# Reviewing a minibinder against a Sphingomonadales monooxygenase

This site on the antibiotic biosynthesis monooxygenase from Sphingomonadales asks a binder to handle several kinds of chemistry at once. Nonpolar side chains from helix and strand lie alongside polar amides, an arginine and a proline-bearing loop with exposed backbone. Covering the nonpolar surface displaces water from polar groups that may then need new partners.

Target sequence: MIIITGSASIAEESMAEALRIGCEHSARSRSEPGCISHNCYIDAEDRNVIRFYEQWQDMAAVQGHFAVPESQQFVGQINALADSPPKIELFRAEALDAPF

Starting binder, a helical miniprotein of 86 residues: SEVQRLQRELRPELERIARSTEGARTKDQADIVLAALLMAEFALSYISEKAKKRGVPEELRTTPELAEIIEGLFDRLAEVAAEIAQ

Modelled complex:
């Protein structure tokens, strides 16, 4: 499993637009092959930060996701709205069987 | 210029990404190189979008130094792919 985390600092006047395009991107992404989850959030302690949390089956699914034209458009839109370089991180992960 | 400032701010991050891909020789390391390439492409897209918004001509939206970093990541991915195919 691949986990992707993303964050962007967005000026207050642009946050409503960022959330709209972010939620549309997440919804579209959830129907893609190999998408396990994809969601958009506001940072609870910094309301000028939009965050993404994504789970993908494997790296092939991730590559397919970023090849989708609408995903490439989303990246451009977020970069245009961000007031500093967005942060993206990828992790290879395995879900643990928690006894609790 | 503001483009030059943005490039100075992103350059250390791109250099860190490039260093993390040195020595990749396995399928797991190929995934790391692909992740680094994705991160570098995002950084270049950010620079391009800010330059475009300010009307900077396309030929001035990246630098030779950033282009070299991206080209090096492509070369590294090709090397790992060739080793995996053997």
């Amino acid at each position: 499993m691949i986990i992707i985390t993303g964050s962007a600092s967005i000026a207050e006047e642009s946050m409503a637009e960022a959330l709209r395009i972010g939620c549309e991107h997440s919804a579209r992404s959830r129907s893609e092959p190999g998408c396990i989850s994809h969601n958009c959030y506001i940072d609870a302690e910094d309301r000028n930060v939009i965050r993404f949390y994504e789970q993908w089956q494997d790296m092939a699914a991730v590559q397919g996701h970023f090849a989708v034209p609408e995903s490439q458009q989303f990246v451009g839109q977020i970069n245009a709205l961000a007031d500093s370089p967005p942060k993206i991180e990828l992790f290879r992960a395995e879900a643990l069987d928690a006894p609790f | 210029s503001e483009v030059q400032r943005l490039q100075r701010e992103l350059r250390p991050e791109l250099e860190r990404i490039a260093r993390s891909t040195e020595g990749a020789r396995t399928k797991d390391q190929a995934d790391i190189v692909l992740a680094a390439l994705l991160m570098a492409e995002f950084a270049l897209s950010y620079i391009s979008e800010k330059a475009k918004k300010r009307g900077v001509p396309e030929e001035l939206r990246t630098t030779p130094e950033l282009a070299e970093i991206i080209e090096g990541l492509f070369d590294r991915l090709a090397e790992v792919a060739a080793e995996i195919a053997q």

All structures and binding effects here are computed predictions, not measurements. Each design is made from the current lead, initially the starting binder, and compared with it. Mutations always refer to the binder.

## 1. Y46F

Binder Tyr46 lies against target Asn79, Ser84, Pro85 and Pro86 and hydrogen-bonds to the Ser84 backbone. With Y46F, predicted binding shows no clear shift, and the mutation is not kept. Phenylalanine loses the hydrogen bond but retains the packing and adds target Ala82, suggesting that the ring matters more than its hydroxyl.

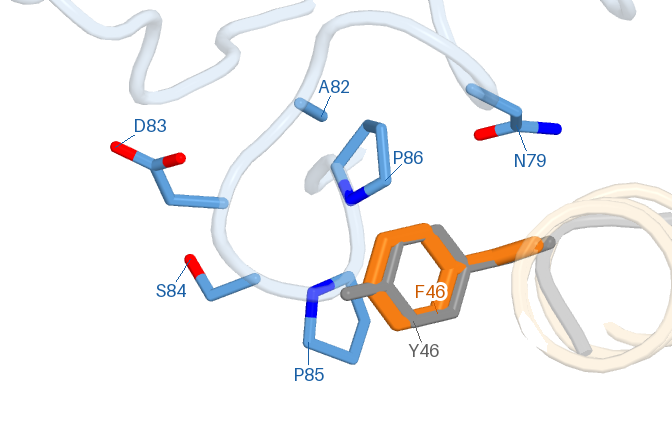
Y46F beside target Asn79 and the Ala82 to Pro86 loop, with the old side chain gray, the new one orange and target residues blue. Each close-up shows one of several predicted models, with close polar atoms joined by dashes; the discussion ignores those that don't recur across predictions.

## 2. L10V

L10V shortens a first-helix leucine that rests on target Pro85. Modelled binding holds steady, and the current lead stays. Valine still reaches Pro85, now joined by binder Glu9, so the extra length of leucine appears dispensable.

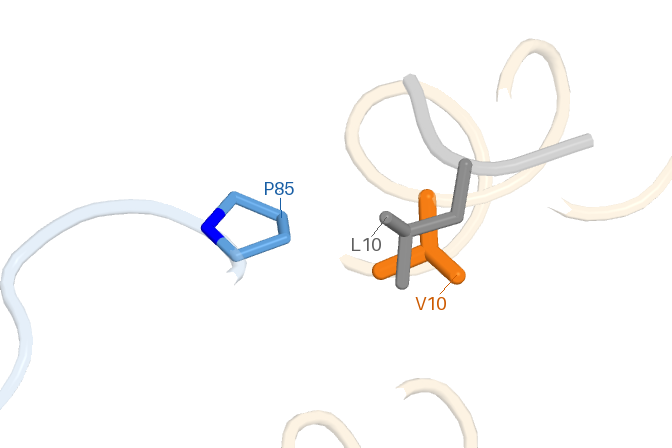
L10V next to target Pro85.

## 3. M39V

M39V places a short, branched side chain where methionine contacts target Ile88. The mutation leaves the predicted association about the same and is not adopted. Valine only grazes target Ile88 and Leu90, which implies that methionine's packing contributes little here.

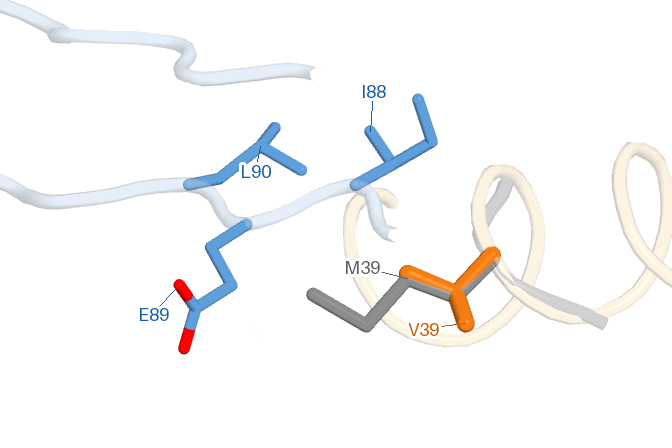
M39V with target Ile88, Glu89 and Leu90.

## 4. D31T, L34I and Y46F

Binder Asp31 contacts target Met59 and forms a salt bridge with Arg92, binder Leu34 meets target Met59 and Gln63, and binder Tyr46 covers the loop. With D31T, L34I and Y46F together, predicted binding moves downward, and none is kept.

The model yields no reliable pose. Since Y46F alone is neutral, suspicion falls on the lost charge or on placing β-branched residues in a helix, but these effects cannot be separated.

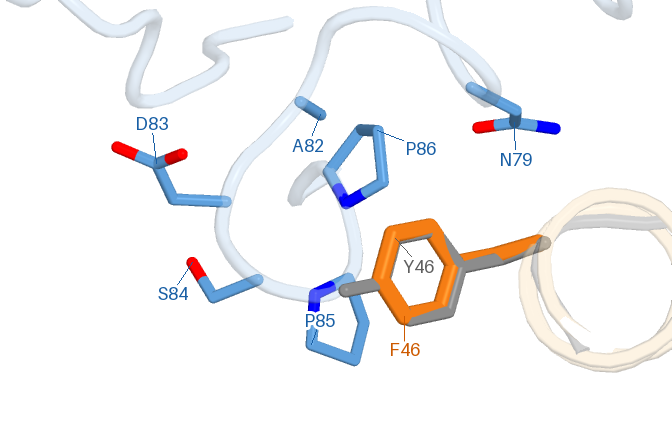
The Y46F mutation of this design, with target Asn79 and Ala82 to Pro86.

## 5. Y46E, E49G and K50E

Y46E replaces the ring on the loop. E49G removes a side chain touching target Gly76, Asn79 and Ala80, while K50E reverses the charge of a lysine hydrogen-bonded to the backbone of target Asn79, Ala80 and Ala82. Computed binding deteriorates sharply, and the design is dropped.

Its placement on the target is uncertain. Glutamate cannot donate hydrogen bonds to backbone carbonyls, glycine tends to destabilize helices, and the aromatic surface is gone. Any of these could contribute.

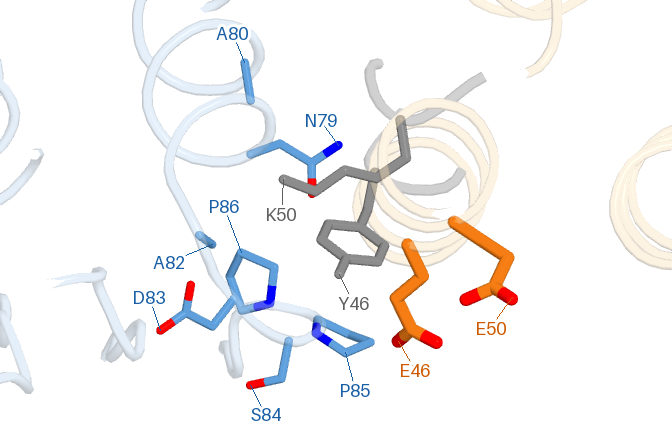
Y46E and K50E near target Asn79, Ala80 and Ala82 to Pro86.

## 6. S45A, E49Q and T62V

Binder Ser45 hydrogen-bonds to target Asn79, binder Glu49 lies over target Gly76, Asn79 and Ala80, and Thr62 in the binder's third helix has no persistent target contact. Together, S45A, E49Q and T62V greatly strengthen the predicted association. This design becomes the current lead, and all three mutations carry forward.

Ala45 only brushes target Val75 and Asn79, Gln49 contacts Asn79 and Ala80, and Val62 still has no steady partner. Binder Asp31 loses its salt bridge, and binder Lys50 its bond to target Ala80. The contacts do not explain the gain. Removing a negative charge near the carbonyl-rich end of a target helix may help, but this design cannot assign credit.

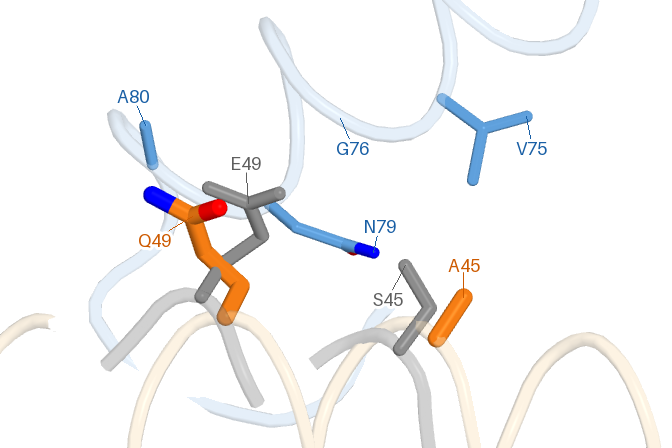
E49Q and S45A with target Val75, Gly76, Asn79 and Ala80.

## 7. M39W, F42Q and Y46Q

M39W enlarges a residue that now touches target Ile88 and Leu90. F42Q replaces the ring against target Phe66, Val75 and Ile88, and Y46Q replaces the ring on the loop. Predicted binding falls steeply, so the current lead stands. No dependable complex emerges. Lost aromatic packing and crowding by tryptophan are both plausible causes.

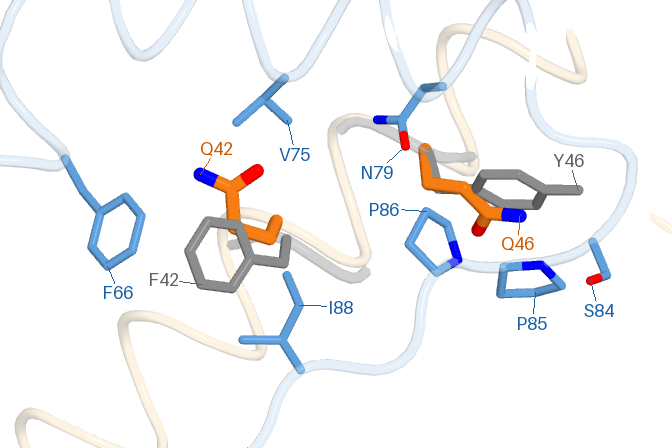
Y46Q and F42Q laid onto the earlier design's pose, with target Phe66, Val75, Asn79, Pro85 and Ile88 among the residues drawn.

## 8. Q49L

Q49L exchanges the amide lying against target Asn79 and Ala80 for a hydrocarbon. Modelled binding worsens greatly, and glutamine stays. Leucine reaches the same residues, so the contacts alone give no explanation. A nonpolar tip may be a poor match for this polar edge of the site.

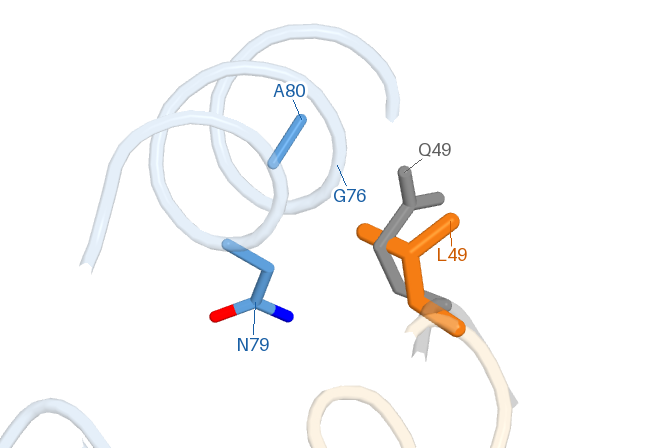
Q49L beside target Gly76, Asn79 and Ala80.

## 9. Q49E

Q49E returns the glutamine on target Asn79 and Ala80 to the original glutamate. Relative to the current lead, it weakens the predicted association and is not kept.

Glutamate has the same neighbors, and binder Asp31 even regains its salt bridge to target Arg92. With shape nearly unchanged, charge is the likely liability. This reversal indicates that E49Q supplies at least part of the gain in design 6.

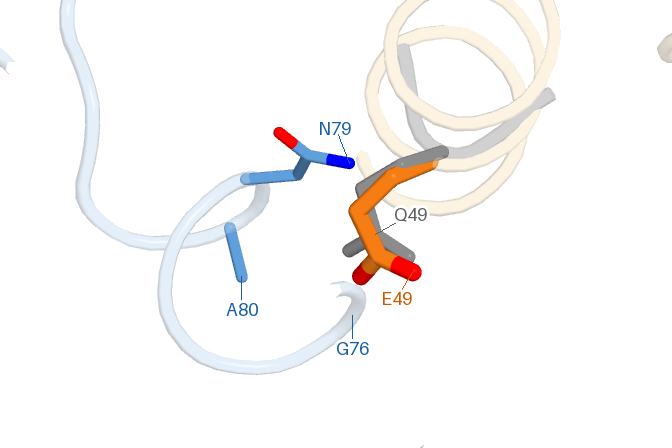
Q49E beside target Gly76, Asn79 and Ala80.

## 10. D28Y

Binder Asp28 rests against target Arg92 and forms a salt bridge with it. D28Y sends predicted binding sharply downward and is discarded. Tyrosine still touches the arginine, but its ring apparently cannot make up for the lost charge pairing.

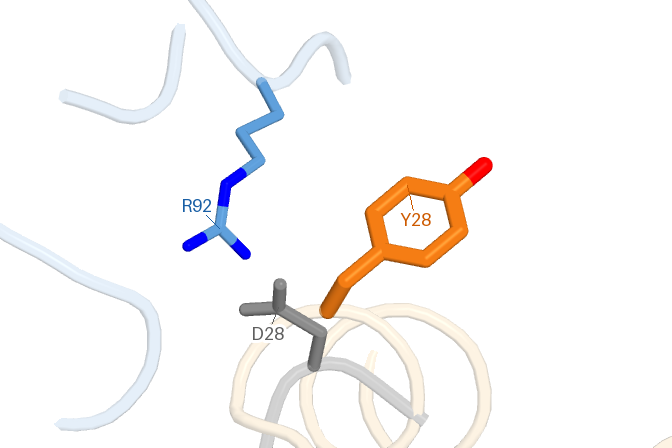
D28Y facing target Arg92.

## 11. D28T

D28T replaces the same salt-bridging aspartate with a small, neutral, polar residue. Computed binding deteriorates severely, and aspartate remains. Threonine does hydrogen-bond to target Arg92. Taken with the tyrosine result, this suggests that the position needs negative charge and that contact alone is insufficient.

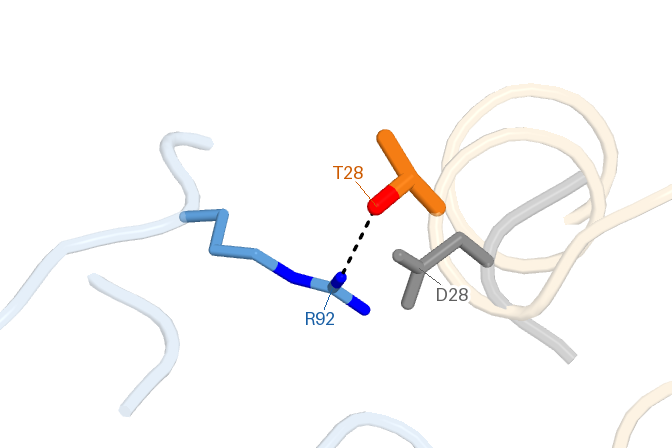
D28T facing target Arg92.

## 12. F42N

F42N puts a small amide where phenylalanine sits among target Phe66, Val75 and Ile88. The predicted association becomes far weaker, and the mutation is rejected. The binder can no longer be placed with confidence. Asparagine is probably too small and polar to cover this hydrophobic patch, a reading consistent with design 7.

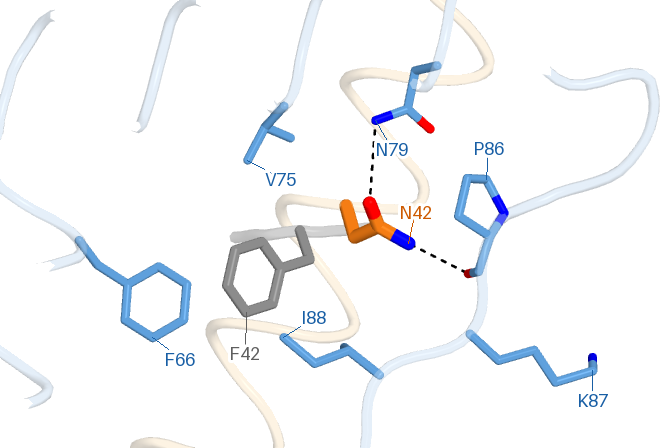
F42N among target Phe66, Val75, Asn79 and Pro86 to Ile88.

## 13. A45I

Binder Ala45 makes only glancing contact with target Val75 and Asn79, and A45I adds branched, nonpolar bulk. Predicted binding drops by a large margin, leaving the current lead in place. Isoleucine contacts both residues more fully, but it may crowd the Asn79 amide or shield it from water without offering a hydrogen bond.

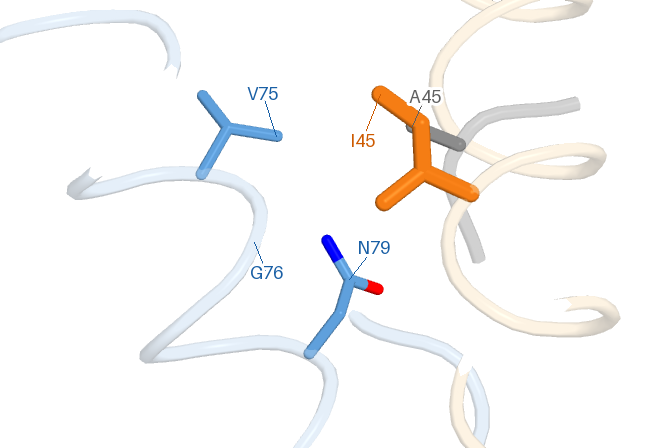
A45I with target Val75, Gly76 and Asn79.

## 14. M39K

M39K introduces a positive charge where methionine lies on target Ile88 and Leu90. Modelled binding improves, and this design becomes the current lead.

Lysine keeps both contacts, presumably through its hydrocarbon stem, while binder Lys50 loses its bond to the target Asn79 backbone. Attraction to nearby target Glu89 could explain why lysine helps where valine does not, although no salt bridge is modelled.

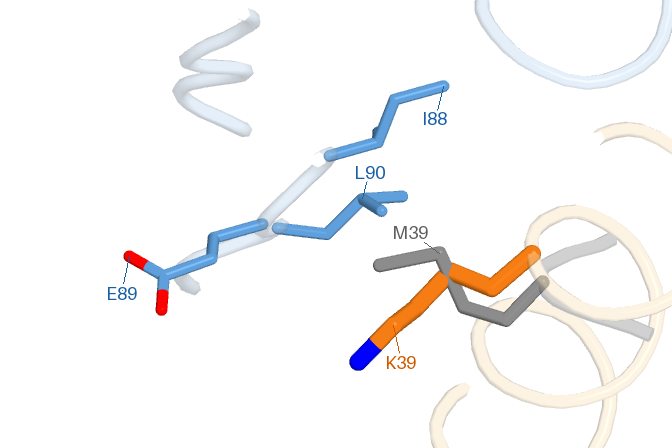
M39K along target Ile88, Glu89 and Leu90.

## 15. A45N

A45N places an amide where alanine skims target Val75 and Asn79. It strengthens the predicted association and is carried forward in the current lead.

Asn45 rests on Val75 and hydrogen-bonds to Asn79. Binder Phe42 also gains a backbone hydrogen bond with Asn79, and binder Lys50 recovers its bond to that residue's backbone. Asparagine seems to combine the polar contact of serine with some of the packing of isoleucine.

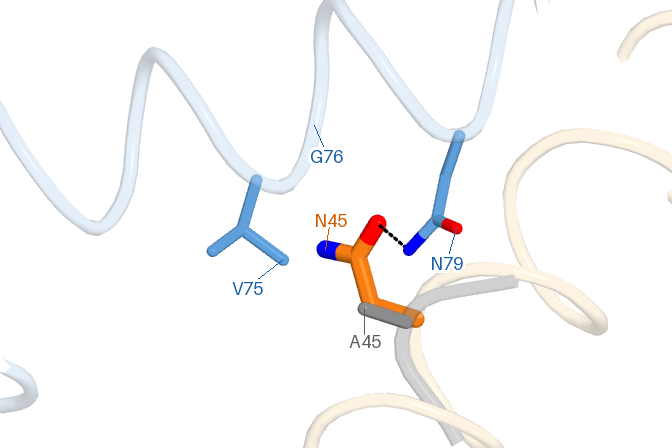
A45N with target Val75, Gly76 and Asn79.

## 16. K39M

K39M restores methionine in place of the lysine on target Ile88 and Leu90. Predicted binding turns steeply downward, so lysine stays. Methionine now makes only marginal contact with target Ile88, Glu89 and Leu90. The loss supports a benefit from positive charge, though looser packing may also contribute.

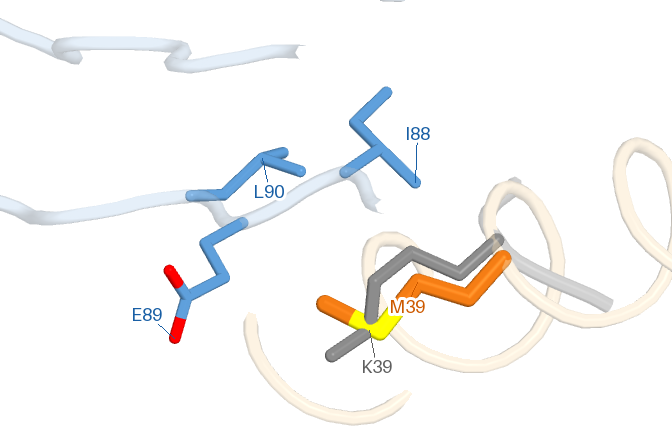
K39M along target Ile88, Glu89 and Leu90.

## 17. L38R

L38R swaps the leucine against target Phe66 for a long, charged side chain. Computed binding deteriorates, and leucine is retained. Arginine still contacts Phe66, so the penalty may come from partly burying its charge in nonpolar surroundings.

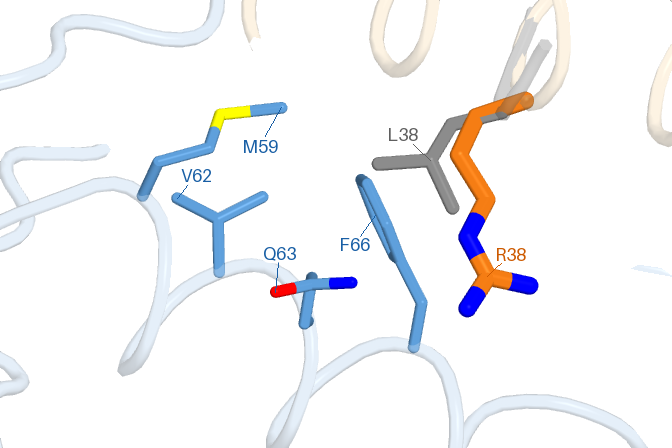
L38R near target Met59, Val62, Gln63 and Phe66.

## 18. Q49D

Binder Gln49 now spans target Gly76, Asn79 and Ala80, and Q49D makes it shorter and acidic. The mutation greatly weakens the predicted association and is not adopted.

Aspartate touches and hydrogen-bonds to Asn79 but leaves Gly76 and Ala80. Binder Phe42 gains contact with target Phe66 while losing its packing against Asn79 and Pro86 and its backbone hydrogen bond. Shorter reach probably compounds the charge penalty suggested by glutamate.

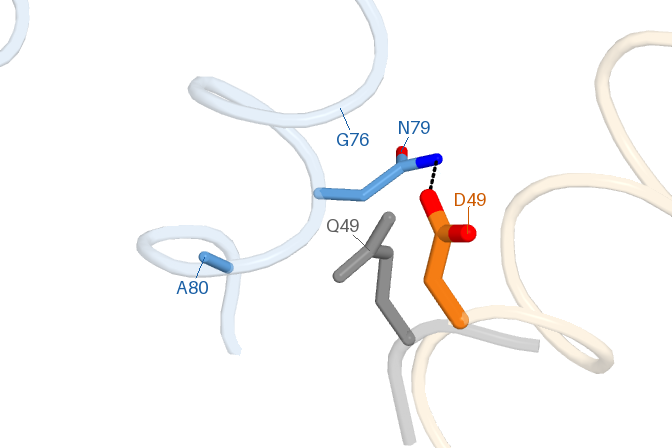
Q49D beside target Gly76, Asn79 and Ala80.

## The final design and what the target favors

The best design overall is design 15, carrying M39K, S45N, E49Q and T62V relative to the start. It is predicted to bind far better than the starting binder, and its interface is modelled with confidence.

Final sequence: SEVQRLQRELRPELERIARSTEGARTKDQADIVLAALLKAEFALNYISQKAKKRGVPEELRVTPELAEIIEGLFDRLAEVAAEIAQ

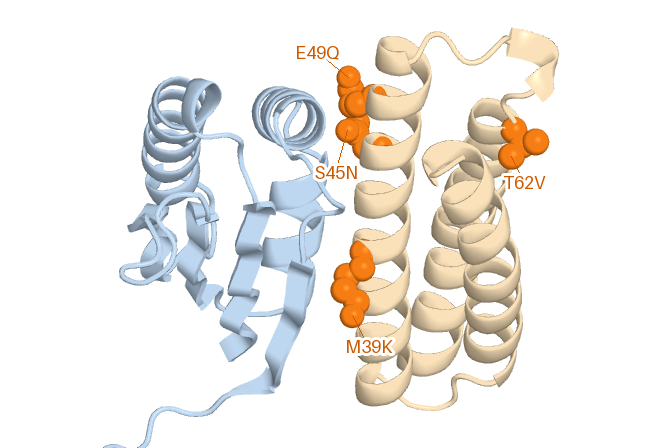
The final complex, with the target pale blue, the binder pale orange and the side chains that differ from the start as orange spheres.

The predictions favor an interface carried by the binder's second helix, with a nonpolar center. Binder Phe42 covers target Val75, Pro86 and Ile88, and binder Leu38 meets target Phe66. Position 46 suits an aromatic ring against the loop, with tyrosine and phenylalanine about equal in the starting binder. Binder Leu34 and Ala35 add packing, although neither is tested alone.

Around that center, the predictions favor specific polar partners. They call for aspartate at binder position 28 opposite target Arg92, and lysine at 39 over target Ile88 and Leu90. Near target Asn79 they prefer neutral amides, with asparagine at binder position 45 and glutamine at 49. Binder Lys50 hydrogen-bonds to the adjoining target backbone, but its individual value, like that of binder Val62, is unresolved.

The changes to avoid, on these predictions, are neutralizing position 28, putting a charge at 38 or a small polar residue at 42, adding branched hydrocarbon bulk at 45, and making 49 acidic or nonpolar. Several of these keep or even add contacts, so a side chain needs to match the chemistry of the target surface as well as reach it.